# Tuning a minibinder against an ASCH domain

The target was an ASCH domain from Enterobacterales, possibly one domain of a larger protein. The site combined an exposed strand edge, the neighboring sheet surface and the domain's C-terminal end.

Target sequence: MANELLQLVLSGDKTATCGSYASYRQEKSPLLGDYSVILDGRGEPACVIRTLSLRLIRYCDVTAEMAAKEGEGDKSLEFWQQGHRAFFSREGSFAPDMWLVFEEFELVEAI

Starting binder, 79 residues: QSFKEESRDYWIKKGDKLLKRWAKKFGLSEKEYQKTKKDVKRDISAYFAKPGQPPMNERILYAILLKVVAKYLRSKVIR

Backbone model:
Amino acid sequence: MANELLQLVLSGDKTATCGSYASYRQEKSPLLGDYSVILDGRGEPACVIRTLSLRLIRYCDVTAEMAAKEGEGDKSLEFWQQGHRAFFSREGSFAPDMWLVFEEFELVEAI
Amino acid sequence: QSFKEESRDYWIKKGDKLLKRWAKKFGLSEKEYQKTKKDVKRDISAYFAKPGQPPMNERILYAILLKVVAKYLRSKVIR
Repeated sequence: MANELLQLVLSGDKTATCGSYASYRQEKSPLLGDYSVILDGRGEPACVIRTLSLRLIRYCDVTAEMAAKEGEGDKSLEFWQQGHRAFFSREGSFAPDMWLVFEEFELVEAI
Repeated sequence: QSFKEESRDYWIKKGDKLLKRWAKKFGLSEKEYQKTKKDVKRDISAYFAKPGQPPMNERILYAILLKVVAKYLRSKVIR
């Protein structure tokens, strides 16, 4: 899973990521313009991204355009919804109206 | 100077140029930059000393630099 998402970033298919607002508050999350090192599935540095935008949005309000930027599957909203509902349910946080932080980024250095 | 030493020195110099650019881009302090410079030189030298390694190339150089610099940046698994 981590290696699959990393490959989407490296190919340019994935230019966004999101998580629950609660998780973003608990983590050392990036600010606008911050650089982050993305790790592969073994925990090794693989690329550097730069955070370009951060948005609060409810899960149920994510648009097809936003879902496509995460680059998963066929890039459809339906694929995004199924995957993210499963992910947030495993975290114990899923609700249709849950708050997300939607982060857009650019790839700036890669191996 | 031997052929192997010339190759190692070439890649150390190339690494220094890239590292200087990255240090400025990512906002490393002068102290952090000097530490990374020392570590990169050590790691490139170790790569050349270890038998059975593929020839050094830009991809391997980037991996060495990124691993050293990552200590000073936020790291995460993409989700």

In the starting complex, a short binder strand at positions 74 to 76 paired backbone to backbone with target V37 and L39. The binder's first helix lay against target Y35, V48 and E109, and its third helix covered target E44 to C47 and I111.

All structures and binding changes here were computed by a structure prediction model, and none was measured. Each round made one edit to the best design so far, called the template.

## Round 1: K25->I

Binder K25, in the first helix, rested against target Y35 and formed a salt bridge with E109. Per the model, binding after K25->I moved downward, so the starting design remained the template.

Isoleucine still touched target Y35, but the salt bridge was gone, as was binder W22's hydrogen bond to target E109. A nonpolar side chain probably left that carboxylate short of partners.

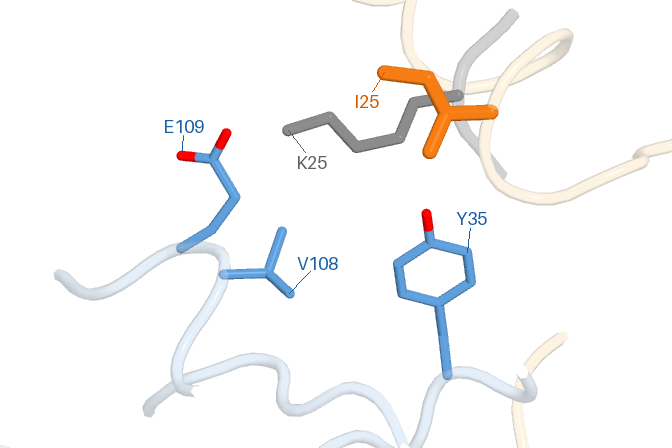
K25->I, with the old side chain in gray, the new one in orange, and target Y35, V108 and E109 in blue. The close-ups each come from a single predicted structure, whose polar contacts are dashed; the text follows the consensus of the predictions, so the two can differ.

## Round 2: K76->R

On the binder strand, K76 paired with the backbone of target V37 and L39, touched I38 and formed a salt bridge with E103. Incorporating K76->R was predicted to boost affinity, and this variant became the template.

Arginine preserved the pairing and the bridge while trading target I38 for P30 and S36. Its longer reach across the sheet may explain the gain, which came even though binder R59 left target I111 and binder R79 lost its bridge to target E27.

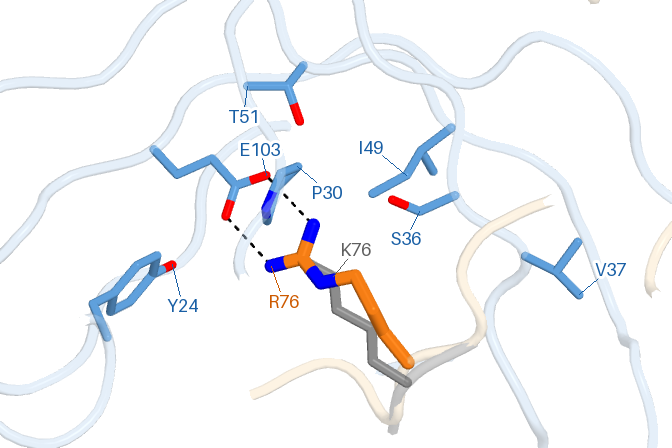
K76->R beside target P30, S36, V37 and E103.

## Round 3: R76->Y

Tyrosine next replaced binder R76, whose side chain reached target P30, S36 and E103. The computed effect on binding was about nil, and arginine stayed.

Tyrosine kept the backbone pairing and lay against target S36 and I38, while binder R59 regained target I111. Aromatic packing apparently could stand in for the salt bridge here.

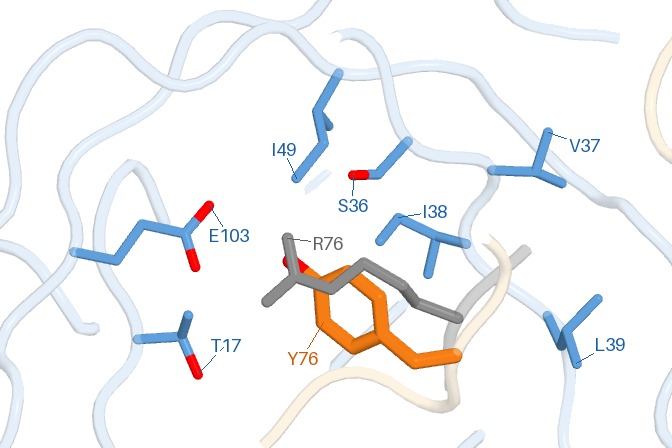
R76->Y with target S36, I38 and E103.

## Round 4: K25->Y

This edit put an aromatic ring where binder K25 met target Y35 and E109. K25->Y severely compromised predicted affinity and was dropped.

Tyrosine touched target Y35 and hydrogen bonded to it, but offered E109 no charge. As with isoleucine, contact with Y35 seemed a poor substitute for the salt bridge, although the contacts did not explain why tyrosine cost more.

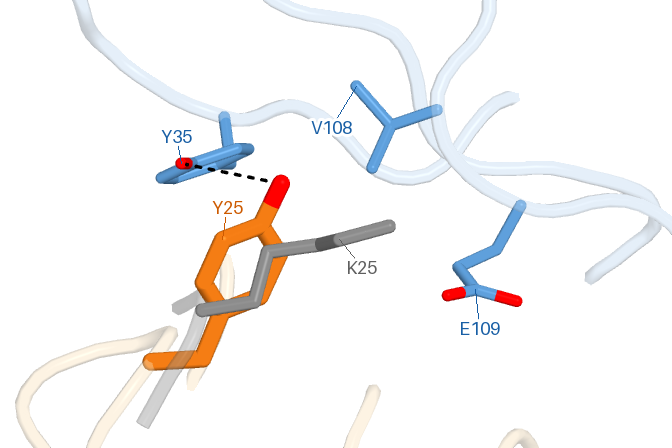
K25->Y near target Y35, V108 and E109.

## Round 5: R74->I

Binder R74, on the strand, hydrogen bonded to the backbone of target K28, lay along S29 and P30, and formed a salt bridge with D34. R74->I improved modelled binding and was carried forward.

Isoleucine gave up those polar side-chain contacts, settled against target K28 and P30, and retained backbone pairing with V37. Elsewhere, binder R76 gained a hydrogen bond to target S36, and binder R59 and V77 picked up target I111 and L39, respectively. A compact hydrophobic residue probably suited the proline-containing loop and helped seat the strand.

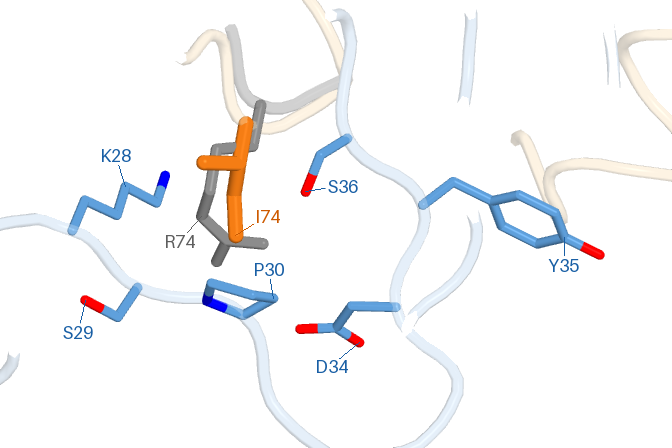
R74->I with target K28, S29, P30 and D34.

## Round 6: V77->W

Just past the strand, binder V77 leaned on target L39. Adding V77->W left expected binding essentially no different, so valine stayed.

Tryptophan touched target L39 and G43 and hydrogen bonded to the D40 backbone, but binder W22 lost its hydrogen bond to target E109. The gains and the loss may have cancelled.

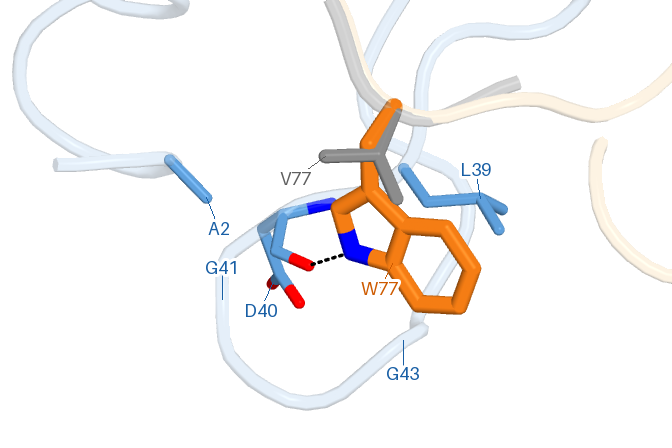
V77->W beside target L39, D40 and G43.

## Round 7: I78->R

In the binder's tail, I78 nestled among target L5, V9, T17, I38 and F105. Per the model, binding after I78->R fell steeply, and the template was unchanged.

Arginine only grazed target L5, Y24 and F87, though binder R76 gained contact with target I38. The likely problem was that a largely hydrophobic pocket could not accommodate a charge and so lost its occupant.

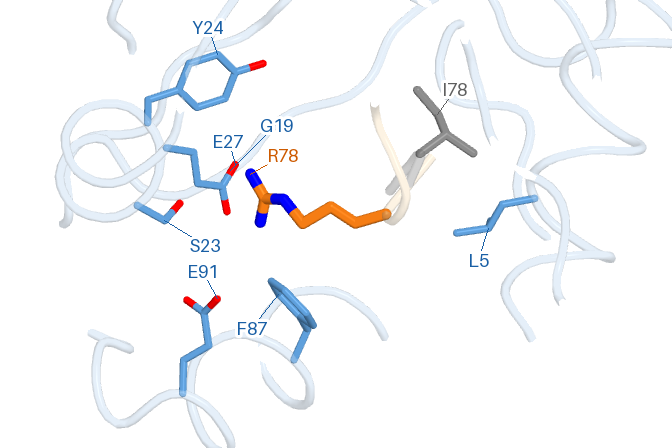
I78->R with target L5, Y24 and F87.

## Round 8: Y62->R

Binder Y62, in the third helix, made only glancing contact with target E109, A110 and I111. Incorporating Y62->R raised predicted affinity, making this the new template.

Arginine formed a salt bridge with target E109, hydrogen bonded to the A110 backbone and lay against I111, which binder A63 now touched too. A flexible cation seemed a better match for this acidic end of the target than a rigid ring.

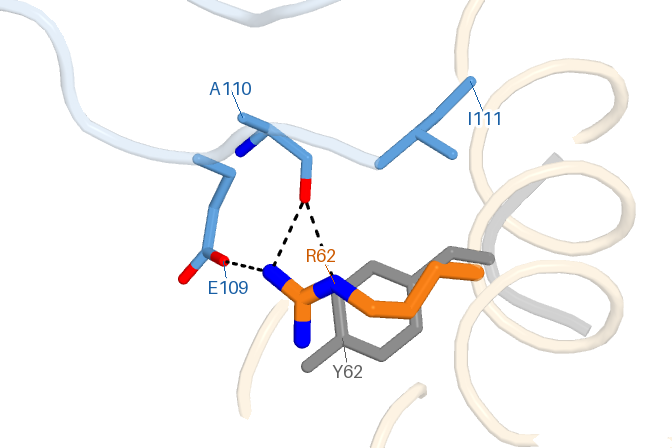
Y62->R alongside target E109, A110 and I111.

## Round 9: I74->L

Binder I74 sat against target K28 and P30 while pairing with V37. The predicted effect of I74->L was neutral, and isoleucine was retained.

Leucine kept those contacts and added target S29, while binder I78 slipped away from target V9. Either aliphatic side chain appeared to serve, suggesting that the branching pattern mattered little.

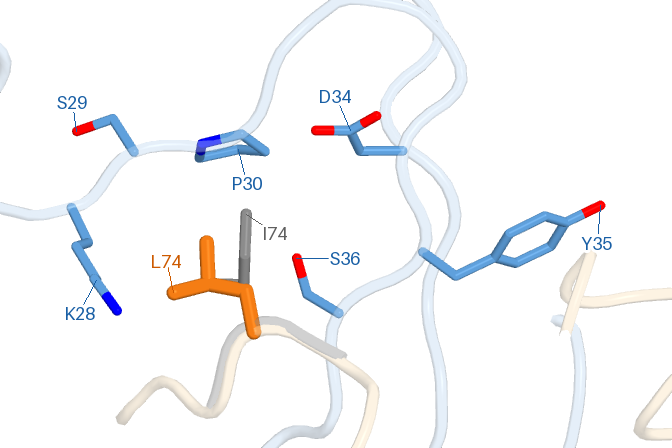
I74->L next to target K28, S29 and P30.

## Round 10: K67->R

In the third helix, binder K67 formed a salt bridge with target E44. K67->R left modelled affinity about where it was and was not adopted.

Arginine made the same bridge, and binder A70 gained contact with target P45. The two cations looked interchangeable here.

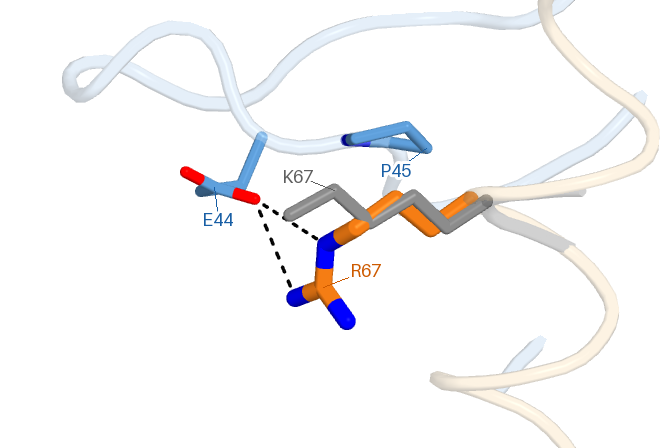
K67->R with target E44 and P45.

## Round 11: A63->S

Binder A63, also in the third helix, touched target I111. A63->S did not appreciably move predicted binding, so the template kept alanine.

Serine made the same contact. It was presumably small enough to fit, but its hydroxyl found no hydrogen bond partner on the target.

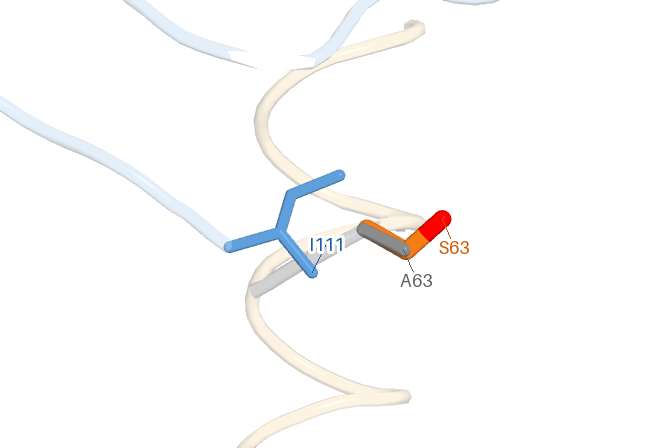
A63->S beside target I111.

## Round 12: W22->H

Binder W22, in the first helix, both lay against target E109 and hydrogen bonded to it. Adding W22->H was expected to make binding much weaker, and the edit was discarded.

Histidine still touched target E109 but lost the hydrogen bond, and binder R62 lost its salt bridge to the same glutamate. The larger indole may have held that carboxylate where other binder residues could reach it.

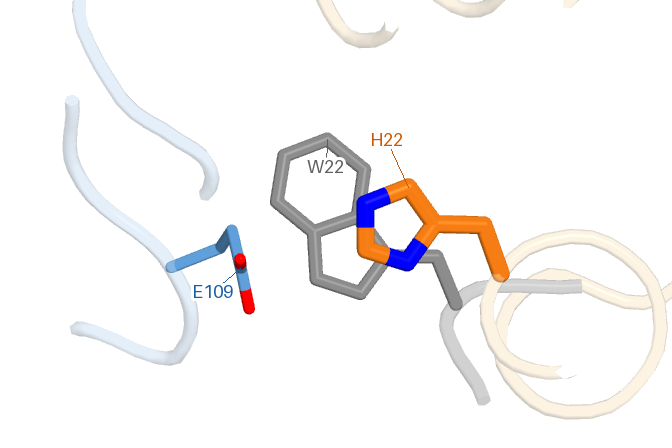
W22->H next to target E109.

## Round 13: A70->L

Near the end of the third helix, binder A70 faced target V37. Per the model, binding after A70->L declined, so alanine stayed.

Leucine still reached only target V37, while binder L73 lost target Y35 and binder V77 lost target L39. The extra bulk probably acted as a wedge where the two proteins already sat close.

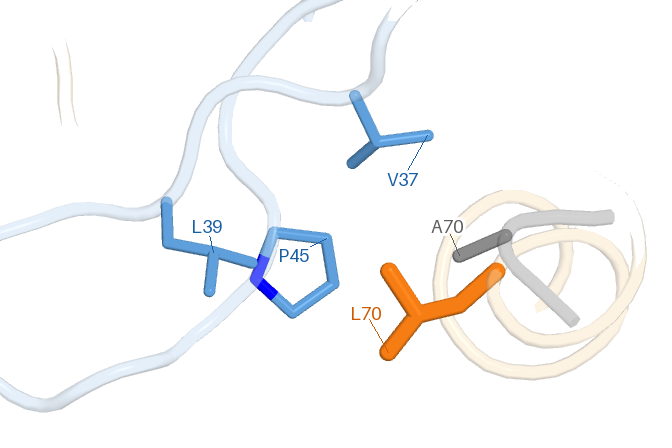
A70->L with target V37, L39 and P45.

## Round 14: R59->K

Binder R59, early in the third helix, rested on target I111. Incorporating R59->K did not noticeably alter computed affinity, and the template stood.

Lysine kept that contact, plausibly because both side chains have a long aliphatic stem. A salt bridge also appeared between binder R21 and target E109, with no evident net benefit.

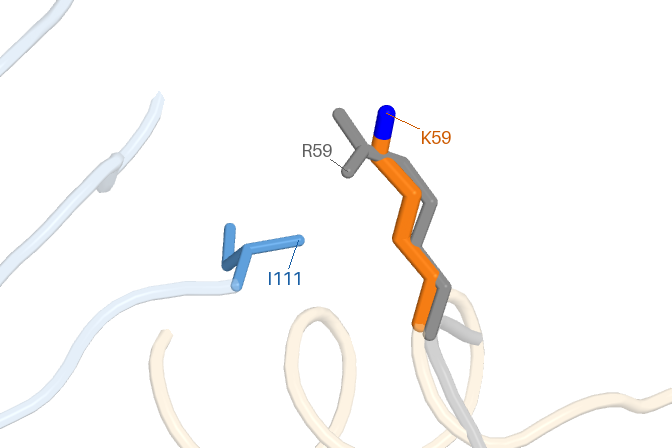
R59->K near target I111.

## Round 15: R76->N

Besides its strand pairing, binder R76 touched target P30 and S36, hydrogen bonded to S36 and bridged to E103. The predicted effect of R76->N on binding was unfavorable, and arginine remained.

Asparagine kept only the backbone bonds to target V37 and L39. Binder L73 and R79 lost target Y35 and F87, while binder A70 and I78 gained target P45 and K14. Since uncharged tyrosine had been tolerated, the shortfall probably lay more in reach and packing than in charge.

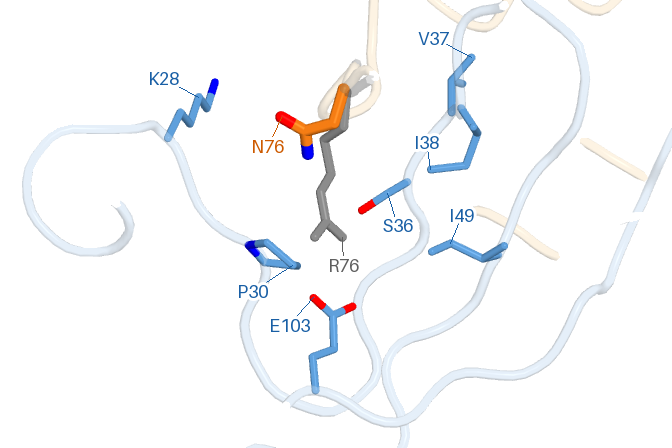
R76->N with target P30, S36, V37 and E103.

## Round 16: F26->K

Binder F26, in the first helix, pressed against target Y35, V48 and E109. F26->K sharply compromised modelled affinity and was rejected.

Lysine found no lasting contact with the target. Binder W22 also lost its hydrogen bond to target E109, and binder K25 lost its bonds to target Y35 and E109. The phenyl ring likely served as a hydrophobic anchor that positioned its neighbors.

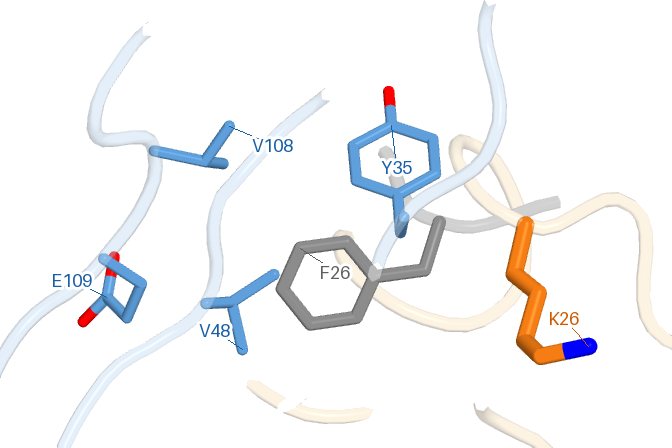
K26 from the F26->K edit, with target Y35, V48 and E109.

## Round 17: L66->E

In the middle of the third helix, binder L66 covered target P45, A46, C47 and I111. L66->E greatly impaired predicted binding, so leucine stayed.

Glutamate held on to target I111 alone. Binder W22 came off target E109 and binder R59 off target I111, while binder K25 and F26 picked up target V108 and binder L73 reached target V48. Placing a carboxylate on this nonpolar patch seemingly shifted both helices.

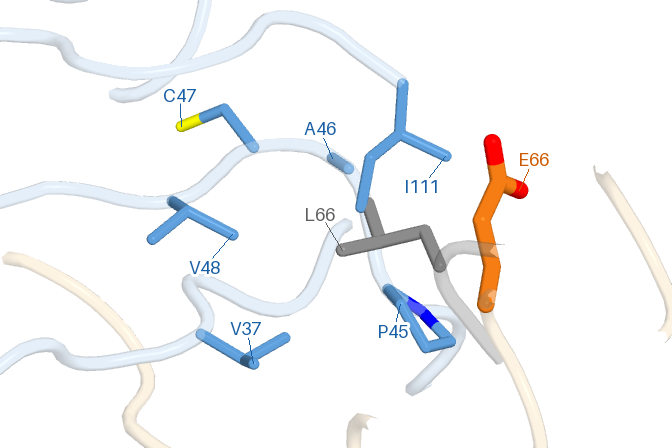
L66->E with target P45, A46, C47 and I111.

## Round 18: K67->N

This edit removed the charge from binder K67, the salt bridge partner of target E44. Adding K67->N made expected binding little different, and the template kept lysine.

Asparagine lost the bridge and touched target P45 instead. Taken with the arginine result, this suggested that the bridge contributed little or was easily replaced.

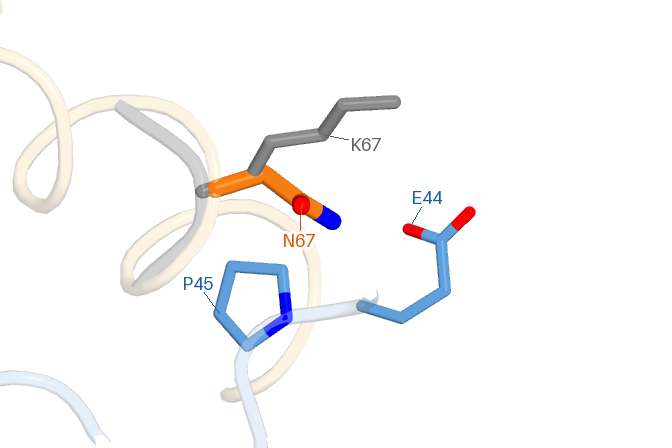
K67->N beside target E44 and P45.

## Round 19: R42->K

Binder R42, in the second helix, had no persistent contact with the target. Per the model, binding after R42->K moved neither up nor down to any clear degree, and the edit was not kept.

Lysine likewise stayed clear of the target, although binder A70 gained contact with target P45. A conservative swap away from the interface probably had little to act on.

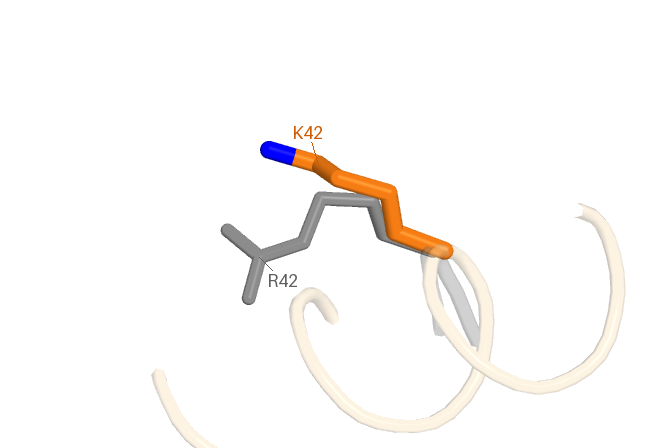
R42->K, with no target residue close enough to be drawn.

## The best design and what the target favored

The best design was the template from round 8, carrying K76->R, R74->I and Y62->R. Its predicted binding was far better than that of the start, and its interface was modelled with confidence.

Final binder: QSFKEESRDYWIKKGDKLLKRWAKKFGLSEKEYQKTKKDVKRDISAYFAKPGQPPMNERILRAILLKVVAKYLISRVIR

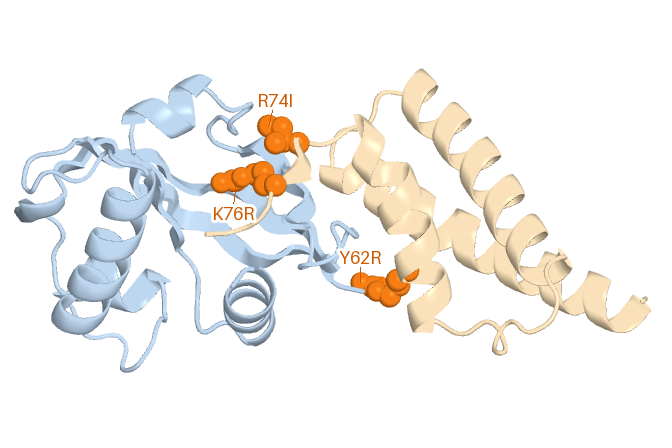
The whole final complex, with the target in pale blue, the binder in pale orange and the side chains that differ from the start as orange spheres.

The predictions favored hydrophobic anchors at three binder positions: F26 on target Y35 and V48, L66 on target P45 to C47, and I78 in the pocket around target L5, I38 and F105. Around target E109, they favored a cluster of hydrogen bond donors and positive charges, supplied by binder W22, K25 and R62.

Along the target's strand edge, backbone pairing survived every edit at binder positions 74 and 76, so the side chains appeared to make the difference. Position 74 did best with isoleucine or leucine against target P30. Position 76 did best with a large residue that reached target S36, either arginine or tyrosine. Binder positions 42, 59, 63, 67 and 77 tolerated the substitutions tried, and extra contacts there did not improve predicted binding.

On these predictions, a binder for this site should avoid charge at its hydrophobic anchors, loss of the cation at 25, histidine in place of the indole at 22, added bulk at 70 and a short side chain at 76.